The binder covered a patch of an Hsp20 family protein from Thermoproteota where strands, loops and helices bring hydrophobic side chains together with polar and charged ones. Every structure and binding effect described here came from computation, not measurement.

Target sequence: MAFYDIFETLKRELERIRRRIEEELERAILASERLGWSPEGFLEPLYQLYEYPDRYVILVDLAGADTATLDVKVVGDKLVLESRLSREVRYSDIYGTVAGRDVRFHSYRHVLPLPPDADPQNMRVRVHRNKVVEIVIPKK

Starting binder, an 83-residue minibinder: MTELEKFLENLREELFKADDDEYDEVLAEHREELLDFIDDALEDPNYSSDEKMKEFFKRVKEAIKKGDDLGLVIQFLIRFVFL

The predicted pose of the binder on its target:
Amino acid sequence: MAFYDIFETLKRELERIRRRIEEELERAILASERLGWSPEGFLEPLYQLYEYPDRYVILVDLAGADTATLDVKVVGDKLVLESRLSREVRYSDIYGTVAGRDVRFHSYRHVLPLPPDADPQNMRVRVHRNKVVEIVIPKK
Amino acid sequence: MTELEKFLENLREELFKADDDEYDEVLAEHREELLDFIDDALEDPNYSSDEKMKEFFKRVKEAIKKGDDLGLVIQFLIRFVFL
Repeated sequence: MAFYDIFETLKRELERIRRRIEEELERAILASERLGWSPEGFLEPLYQLYEYPDRYVILVDLAGADTATLDVKVVGDKLVLESRLSREVRYSDIYGTVAGRDVRFHSYRHVLPLPPDADPQNMRVRVHRNKVVEIVIPKK
Repeated sequence: MTELEKFLENLREELFKADDDEYDEVLAEHREELLDFIDDALEDPNYSSDEKMKEFFKRVKEAIKKGDDLGLVIQFLIRFVFL
């Protein structure tokens, strides 16, 4: 009786903890969509898309990144860019005390839908010393 | 658009237009002005009524003063201000 009651109390407390963790993860996902980061530690870099008569030019600011780790590829109709940060940054260092997990930002990641007239087969990528990455995608 | 937003939009444009050697110079030239705009934002009713916004601006100011990577700090700042 008393031993069984203690066991049931522990089971309820573990279930409460699990529910709170799930709720905090859901809130973190919603917050990350607004602030350009993910619970897995990816940051969305600042970028600018320019359209010209014959091409698209995408400038991406990878400040704080190790651009030797830059990977730019096309998957389906999307451009995928990743680059590691030179040093990890904690969520709490930027946004303050957090109720949930203290996410460690480790990389930039950006997924950009390409316009239907883009020709990614002839894509060119240039990495400047100033950490701005220039991606040129001709039009079909 | 607030004065901080106007400053950040101009700074973003300058950074994207900067040549290889100019990027860090643009950052250095605007560092003190950025701190002044953040101080003004802490007193602006558009921002100062939100305790989370105030905490964020205080942390950004501290990161800038500590000499953290200013380009990276600006990434977080622009995302926060223009969301």

In the starting model, the binder's first two helices and their connecting loop met the target around Leu46, Asp61 and Arg129. Its third and fourth helices reached the target's Ile94 and Tyr95. This design was the first lead, and each round mutated the current lead.

## Round 1

Leu15→Phe, Phe16→Trp and Glu55→Ser together were predicted to be strongly deleterious. In the binder's first helix, Phe16 had rested against the target's Leu46, Tyr47, Gln48, Leu59, Val60 and Asp61. Tryptophan kept most of these partners, but the binder shifted and its Asp21 lost a salt bridge to the target's Arg129. The added bulk may have been hard to accommodate.

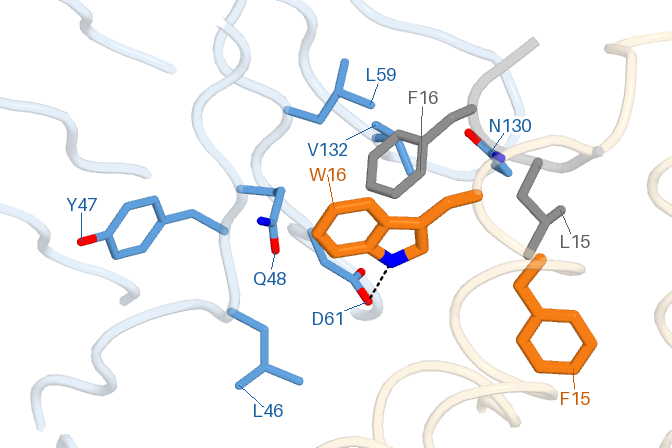
Phe16→Trp and Leu15→Phe near the target's Leu46, Leu59 and Asp61, with old side chains gray, new ones orange and target residues blue. These views use one predicted model apiece and draw its polar contacts as dashes; the discussion ignores those that don't recur across predictions.

## Round 2

With Gln75→Met, Phe76→Val and Ile78→Val in the fourth helix, predicted affinity was far lower, and no reliable binding arrangement emerged. Gln75 had hydrogen-bonded to the target's Leu46 backbone and Asp61, while Phe76 had nestled among its Leu43, Ile94, Tyr95 and Phe105. Polar bonding and hydrophobic bulk were probably sacrificed together.

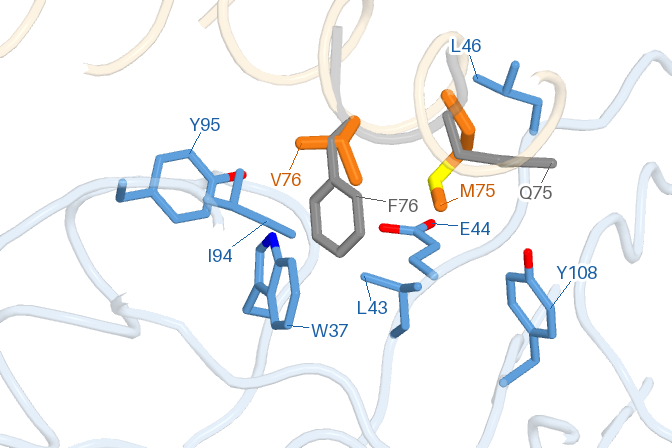
Gln75→Met and Phe76→Val near the target's Leu43, Leu46 and Ile94.

## Round 3

Leu70→Ile, Gln75→His and Phe80→Leu gave a poorer predicted binder. His75 lay against the target's Pro45 and Leu46 without replacing glutamine's hydrogen bonds, a plausible cost. Leu80 lost phenylalanine's contact with the target's Leu35, and position 70 stayed outside the interface.

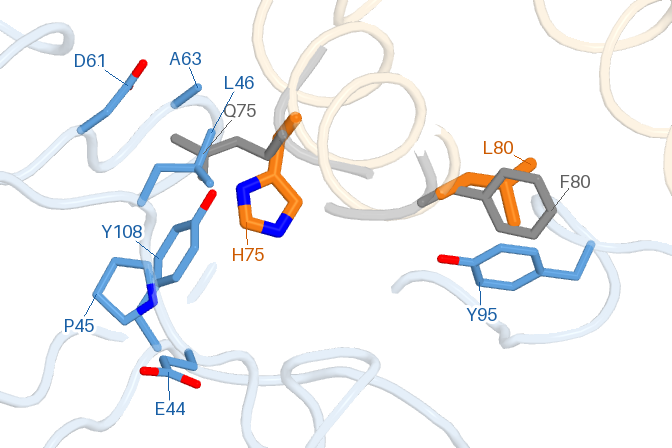
Gln75→His and Phe80→Leu near the target's Pro45, Leu46 and Tyr95.

## Round 4

The combination of Asp20→Tyr, Glu55→His and Leu83→Trp was predicted to be damaging. In the binder's first loop, Tyr20 touched the target's His128, Asn130 and Val132 but gave up aspartate's hydrogen bond to His128. At the binder's tail, Trp83 lost contact with the target's Leu35. Larger rings apparently did not compensate.

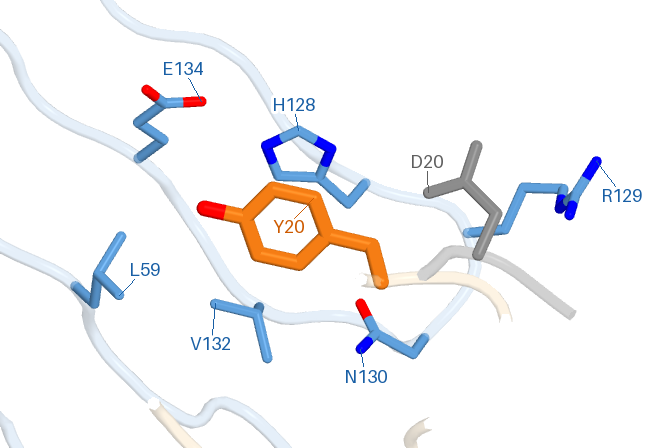
Asp20→Tyr near the target's His128, Asn130 and Val132.

## Round 5

Ala63→Lys and Phe80→Lys were predicted to be beneficial, and this design became the current lead. In the third helix, alanine had made no lasting contact, whereas Lys63 reached the target's Ile94 and formed a salt bridge with its Asp93. Lys80 traded the target's Leu35 for Tyr95. Lysine's long, greasy stem and charged tip plausibly suited this mixed surface, although neither mutation was tested alone.

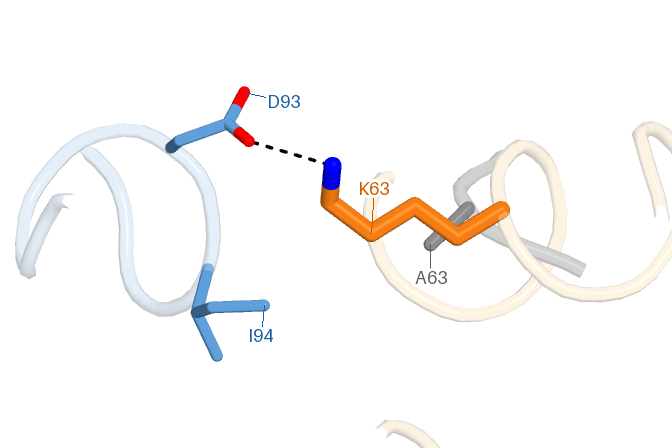
Ala63→Lys beside the target's Asp93 and Ile94.

## Round 6

Predicted affinity fell sharply with Phe16→Asp and Gln75→Ala. Asp16 only grazed the surface the ring had covered, and Ala75 could not supply glutamine's side-chain hydrogen bonds. Placing a negative charge near the target's Leu59 and Asp61 was probably unfavorable too.

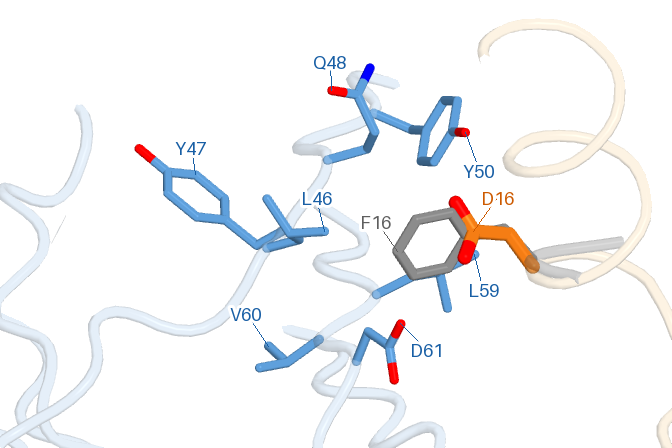
Phe16→Asp near the target's Gln48, Leu59 and Asp61.

## Round 7

A design carrying Leu72→Gln and Phe76→Ile was expected to be a much weaker binder. Position 72 touched the target only lightly either way. Ile76 kept the target's Ile94 and gained Trp37 but lost Leu43, Val89, Tyr95 and Phe105, suggesting that a branched side chain could not fill the ring's space.

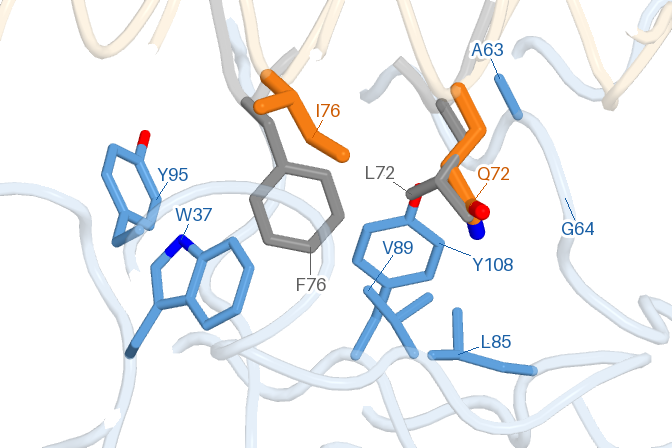
Phe76→Ile and Leu72→Gln near the target's Trp37, Val89 and Tyr95.

## Round 8

Asp21→Leu, Tyr23→Leu and Leu72→Val were predicted to be highly damaging. Leu21 forfeited the salt bridge to the target's Arg129. In the second helix, Tyr23 had hydrogen-bonded to the target's Asp61 and leaned on Asn130 and Val132; leucine met only Ala63. Val72's new contact with the target's Val89 seemingly could not offset these losses.

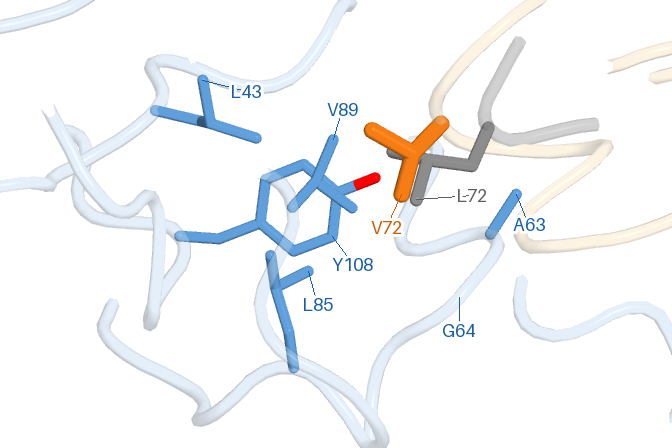
Leu72→Val near the target's Leu43, Leu85 and Val89.

## Round 9

Arg12→Asp, Phe16→Asn and Gly71→Met made a far poorer predicted binder, with no dependable placement on the target. Arg12 had hydrogen-bonded to the target's Tyr47 backbone and Gln48. Removing it along with the Phe16 ring probably left the first helix little to hold.

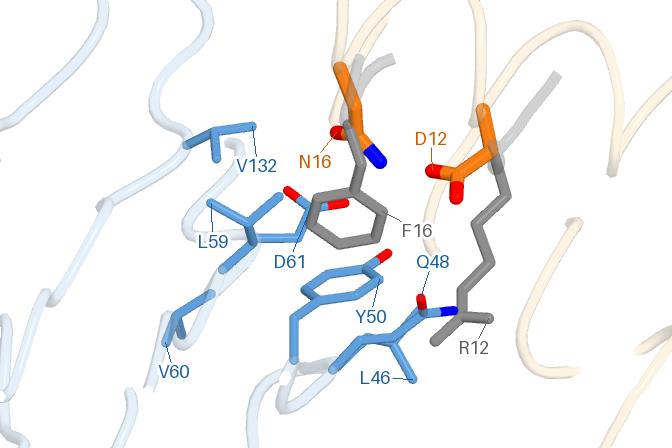
Phe16→Asn and Arg12→Asp near the target's Leu46, Gln48 and Leu59.

## Round 10

Predicted affinity was higher with Glu13→Asp, Lys17→Gln and Val73→Leu, and all three were carried forward in the new lead. The shorter Asp13 hydrogen-bonded to the target's Gln48, which glutamate had not engaged. Leu73 brushed the target's Ile94, while Gln17 stayed clear. Better carboxylate placement may have helped, but its share could not be separated.

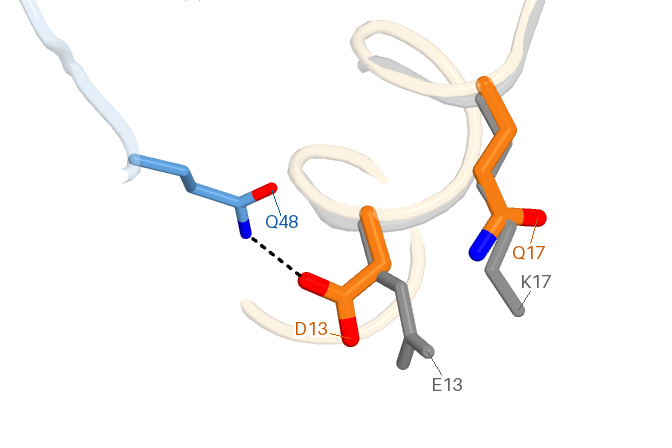
Glu13→Asp and Lys17→Gln, with the target's Gln48.

## Round 11

Phe16→Ser, Tyr23→Phe and Glu55→Leu were predicted to be severely deleterious. Ser16 merely skimmed the target's Leu59 and Val132. Phe23, lacking tyrosine's hydroxyl, lost the hydrogen bond to the target's Asp61, while position 55 remained peripheral. The changes at the aromatic positions were the likely cause.

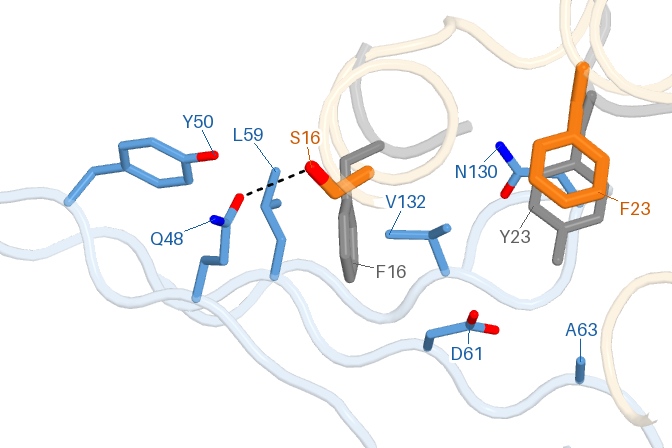
Phe16→Ser and Tyr23→Phe near the target's Leu59, Asp61 and Asn130.

## Round 12

Pairing Arg12→Lys with Gln75→Arg gave a much lower predicted affinity. Lys12 lost the hydrogen bond to the target's Tyr47 backbone. Arg75 formed a salt bridge with the target's Asp61, but the binder's Tyr23 no longer rested against Asp61 or Val132. In this orientation, arginine may have crowded the tyrosine.

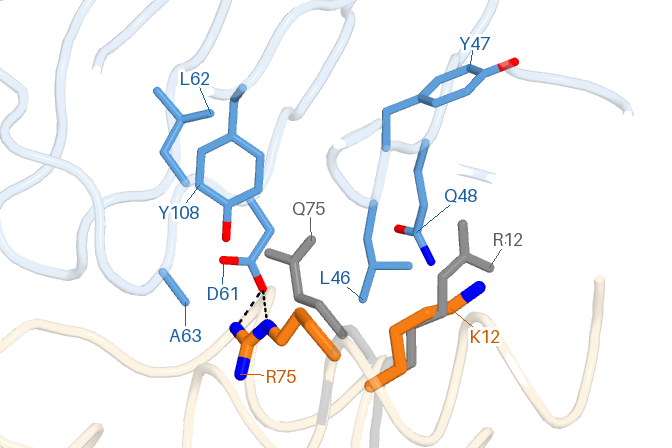
Gln75→Arg and Arg12→Lys near the target's Leu46, Gln48 and Asp61.

## Round 13

Arg12→Tyr, Glu55→Asp and Asp69→Ser were expected to yield a far weaker binder. Tyr12 settled against the target's Leu46 and hydrogen-bonded to Asp61, while the binder's Phe16 lost the target's Leu46, Tyr47 and Val60. The rings appeared to compete for one surface. The other mutated positions made only glancing contacts.

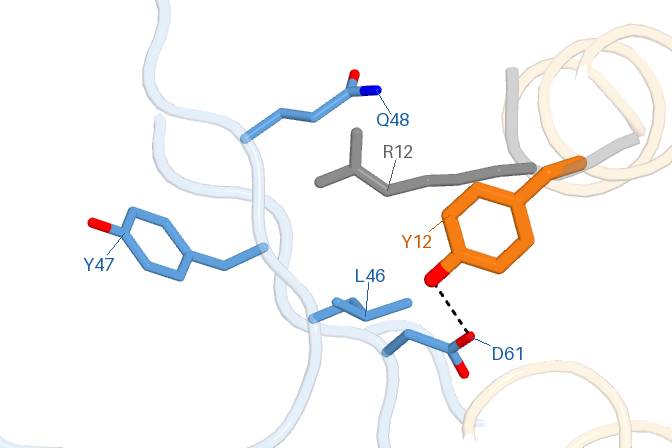
Arg12→Tyr near the target's Leu46, Tyr47 and Asp61.

## Round 14

For Phe16→Ser with Arg59→Asn, the predicted effect was strongly damaging. Ser16 had no persistent partner on the target. In the third helix, Asn59 exchanged arginine's hydrogen bond to the target's Ser92 backbone for one to the Ile94 backbone, so the missing ring seemed the larger problem.

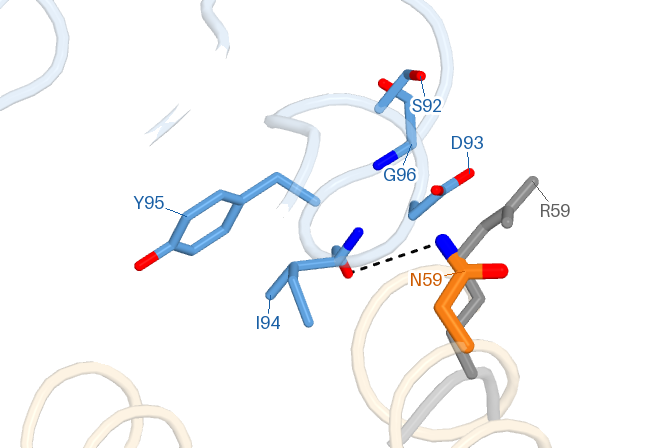
Arg59→Asn near the target's Ser92, Asp93 and Ile94.

## Round 15

Phe16→Asp and Tyr23→Phe produced a much poorer predicted binder that could not be positioned with confidence. The pair removed a ring and a hydroxyl that had both met the target's Asp61, and probably brought a repelling charge near it.

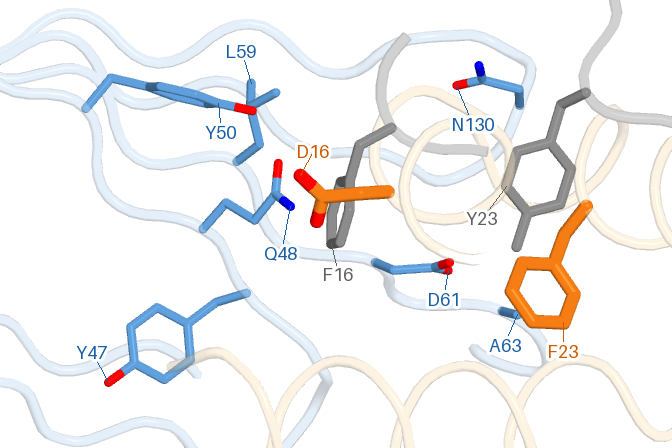
Phe16→Asp and Tyr23→Phe, laid onto the earlier design's pose, near the target's Leu59, Asp61 and Asn130.

## Round 16

Predicted affinity dropped steeply with Tyr23→Ile and Arg79→Glu, and the bound arrangement was again uncertain. Arg79 had hydrogen-bonded to the backbone of the target's Gly36 and Glu44. Glutamate cannot donate such bonds, and isoleucine could not reproduce tyrosine's bond to the target's Asp61, so either change may have contributed.

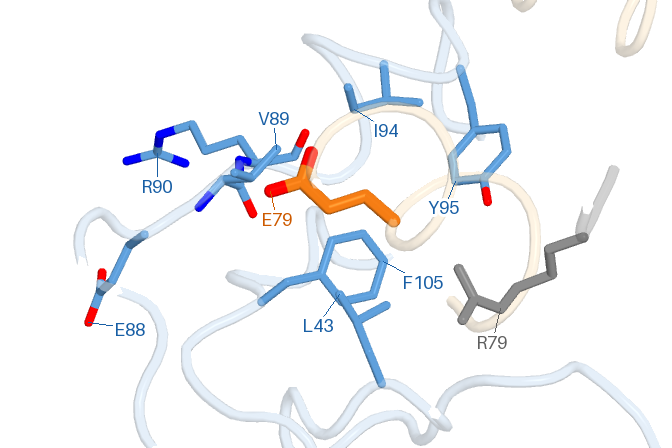
Arg79→Glu, laid onto the earlier design's pose, near the target's Leu43, Ile94 and Tyr95.

## Round 17

Asp20→Arg, Gly71→Met and Gln75→Phe were predicted to be very deleterious. Arg20 lost aspartate's contacts with the target's His128 and Arg129, perhaps through charge repulsion. Met71 reached the target's Ala63 and Phe75 covered its Pro45, Leu46 and Tyr108, but glutamine's hydrogen bonds vanished, as did the bond from the binder's Tyr23 to the target's Asp61.

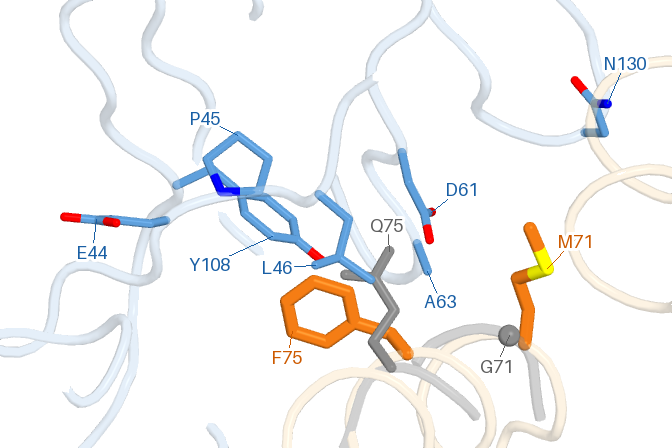
Gln75→Phe and Gly71→Met near the target's Leu46, Ala63 and Tyr108.

## Round 18

With Asp21→Gly and Leu73→Val, the design was expected to be a weaker binder. Glycine removed the salt bridge to the target's Arg129, and restoring valine ended the light touch on its Ile94. The lost charge pair was the more obvious explanation, though it was not isolated.

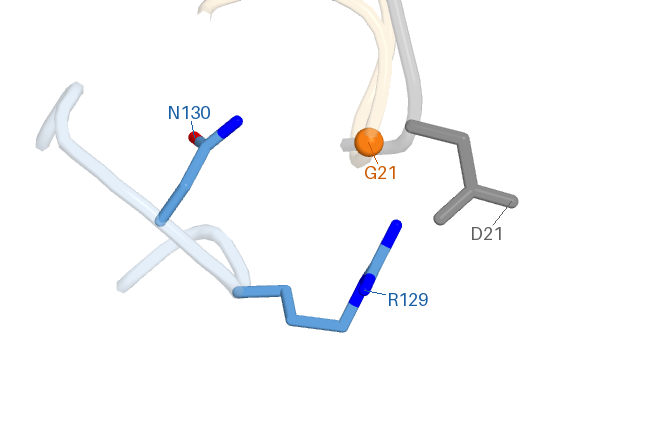
Asp21→Gly beside the target's Arg129 and Asn130.

## Round 19

Arg12→Lys, Glu14→Met and Gln75→Arg were predicted to be advantageous, giving a new lead. Lys12 only brushed the target's Gln48. Arg75 now lay along the target's Leu43 and Leu46 and hydrogen-bonded to the backbone of Gly36 and Glu44, taking over from the binder's Arg79, while Tyr23 kept its contacts.

Only Glu14→Met distinguished this design from that of round 12, so it made the difference in that background. Yet position 14 had no steady contact with the target, and the contacts did not explain why Arg75 turned.

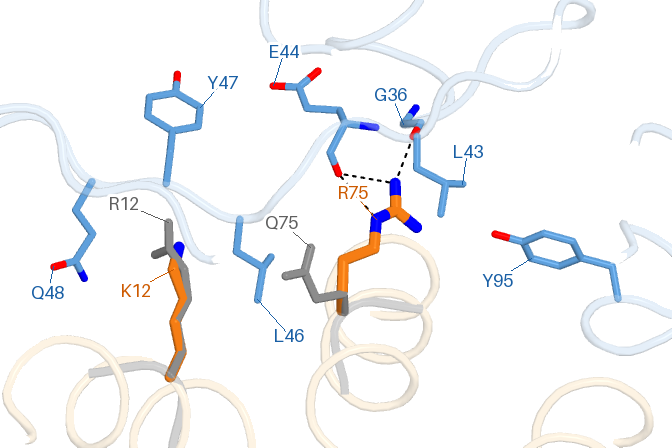
Gln75→Arg and Arg12→Lys near the target's Gly36, Glu44, Leu46 and Gln48.

## What the predictions favored

The round 19 design was the best overall, a far better predicted binder than the start, with a confidently modelled interface. It combined the mutations of rounds 5, 10 and 19.

Final sequence: MTELEKFLENLKDMLFQADDDEYDEVLAEHREELLDFIDDALEDPNYSSDEKMKEFFKRVKEKIKKGDDLGLLIRFLIRKVFL

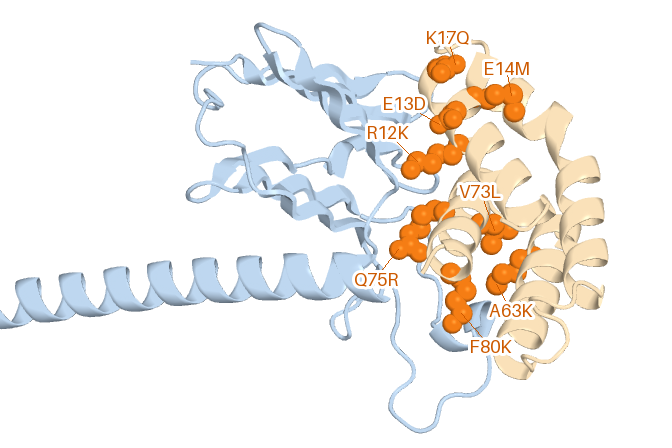
The final complex, with the target pale blue, the binder pale orange and side chains that differ from the start as orange spheres.

The predictions favored phenylalanines at binder positions 16 and 76, the first over the target's Leu46 and Leu59, the second among its Leu43, Ile94, Tyr95 and Phe105. They also favored the binder's Tyr23, whose hydroxyl met the target's Asp61, and aspartates at 20 and 21 facing the target's His128 and Arg129.

At binder position 75, the leads had a hydrogen-bond donor reaching the target's backbone: glutamine or, alongside Met14, arginine. Long basic side chains at 59, 63 and 79 and an aspartate at 13, facing the target's Gln48, completed the polar rim.

Because mutations came in groups, these preferences were inferences. The patterns to avoid were replacing Phe16 or Phe76, dropping the Tyr23 hydroxyl, adding a competing ring at 12, making 75 hydrophobic, and removing or reversing the charges at 20, 21 and 79.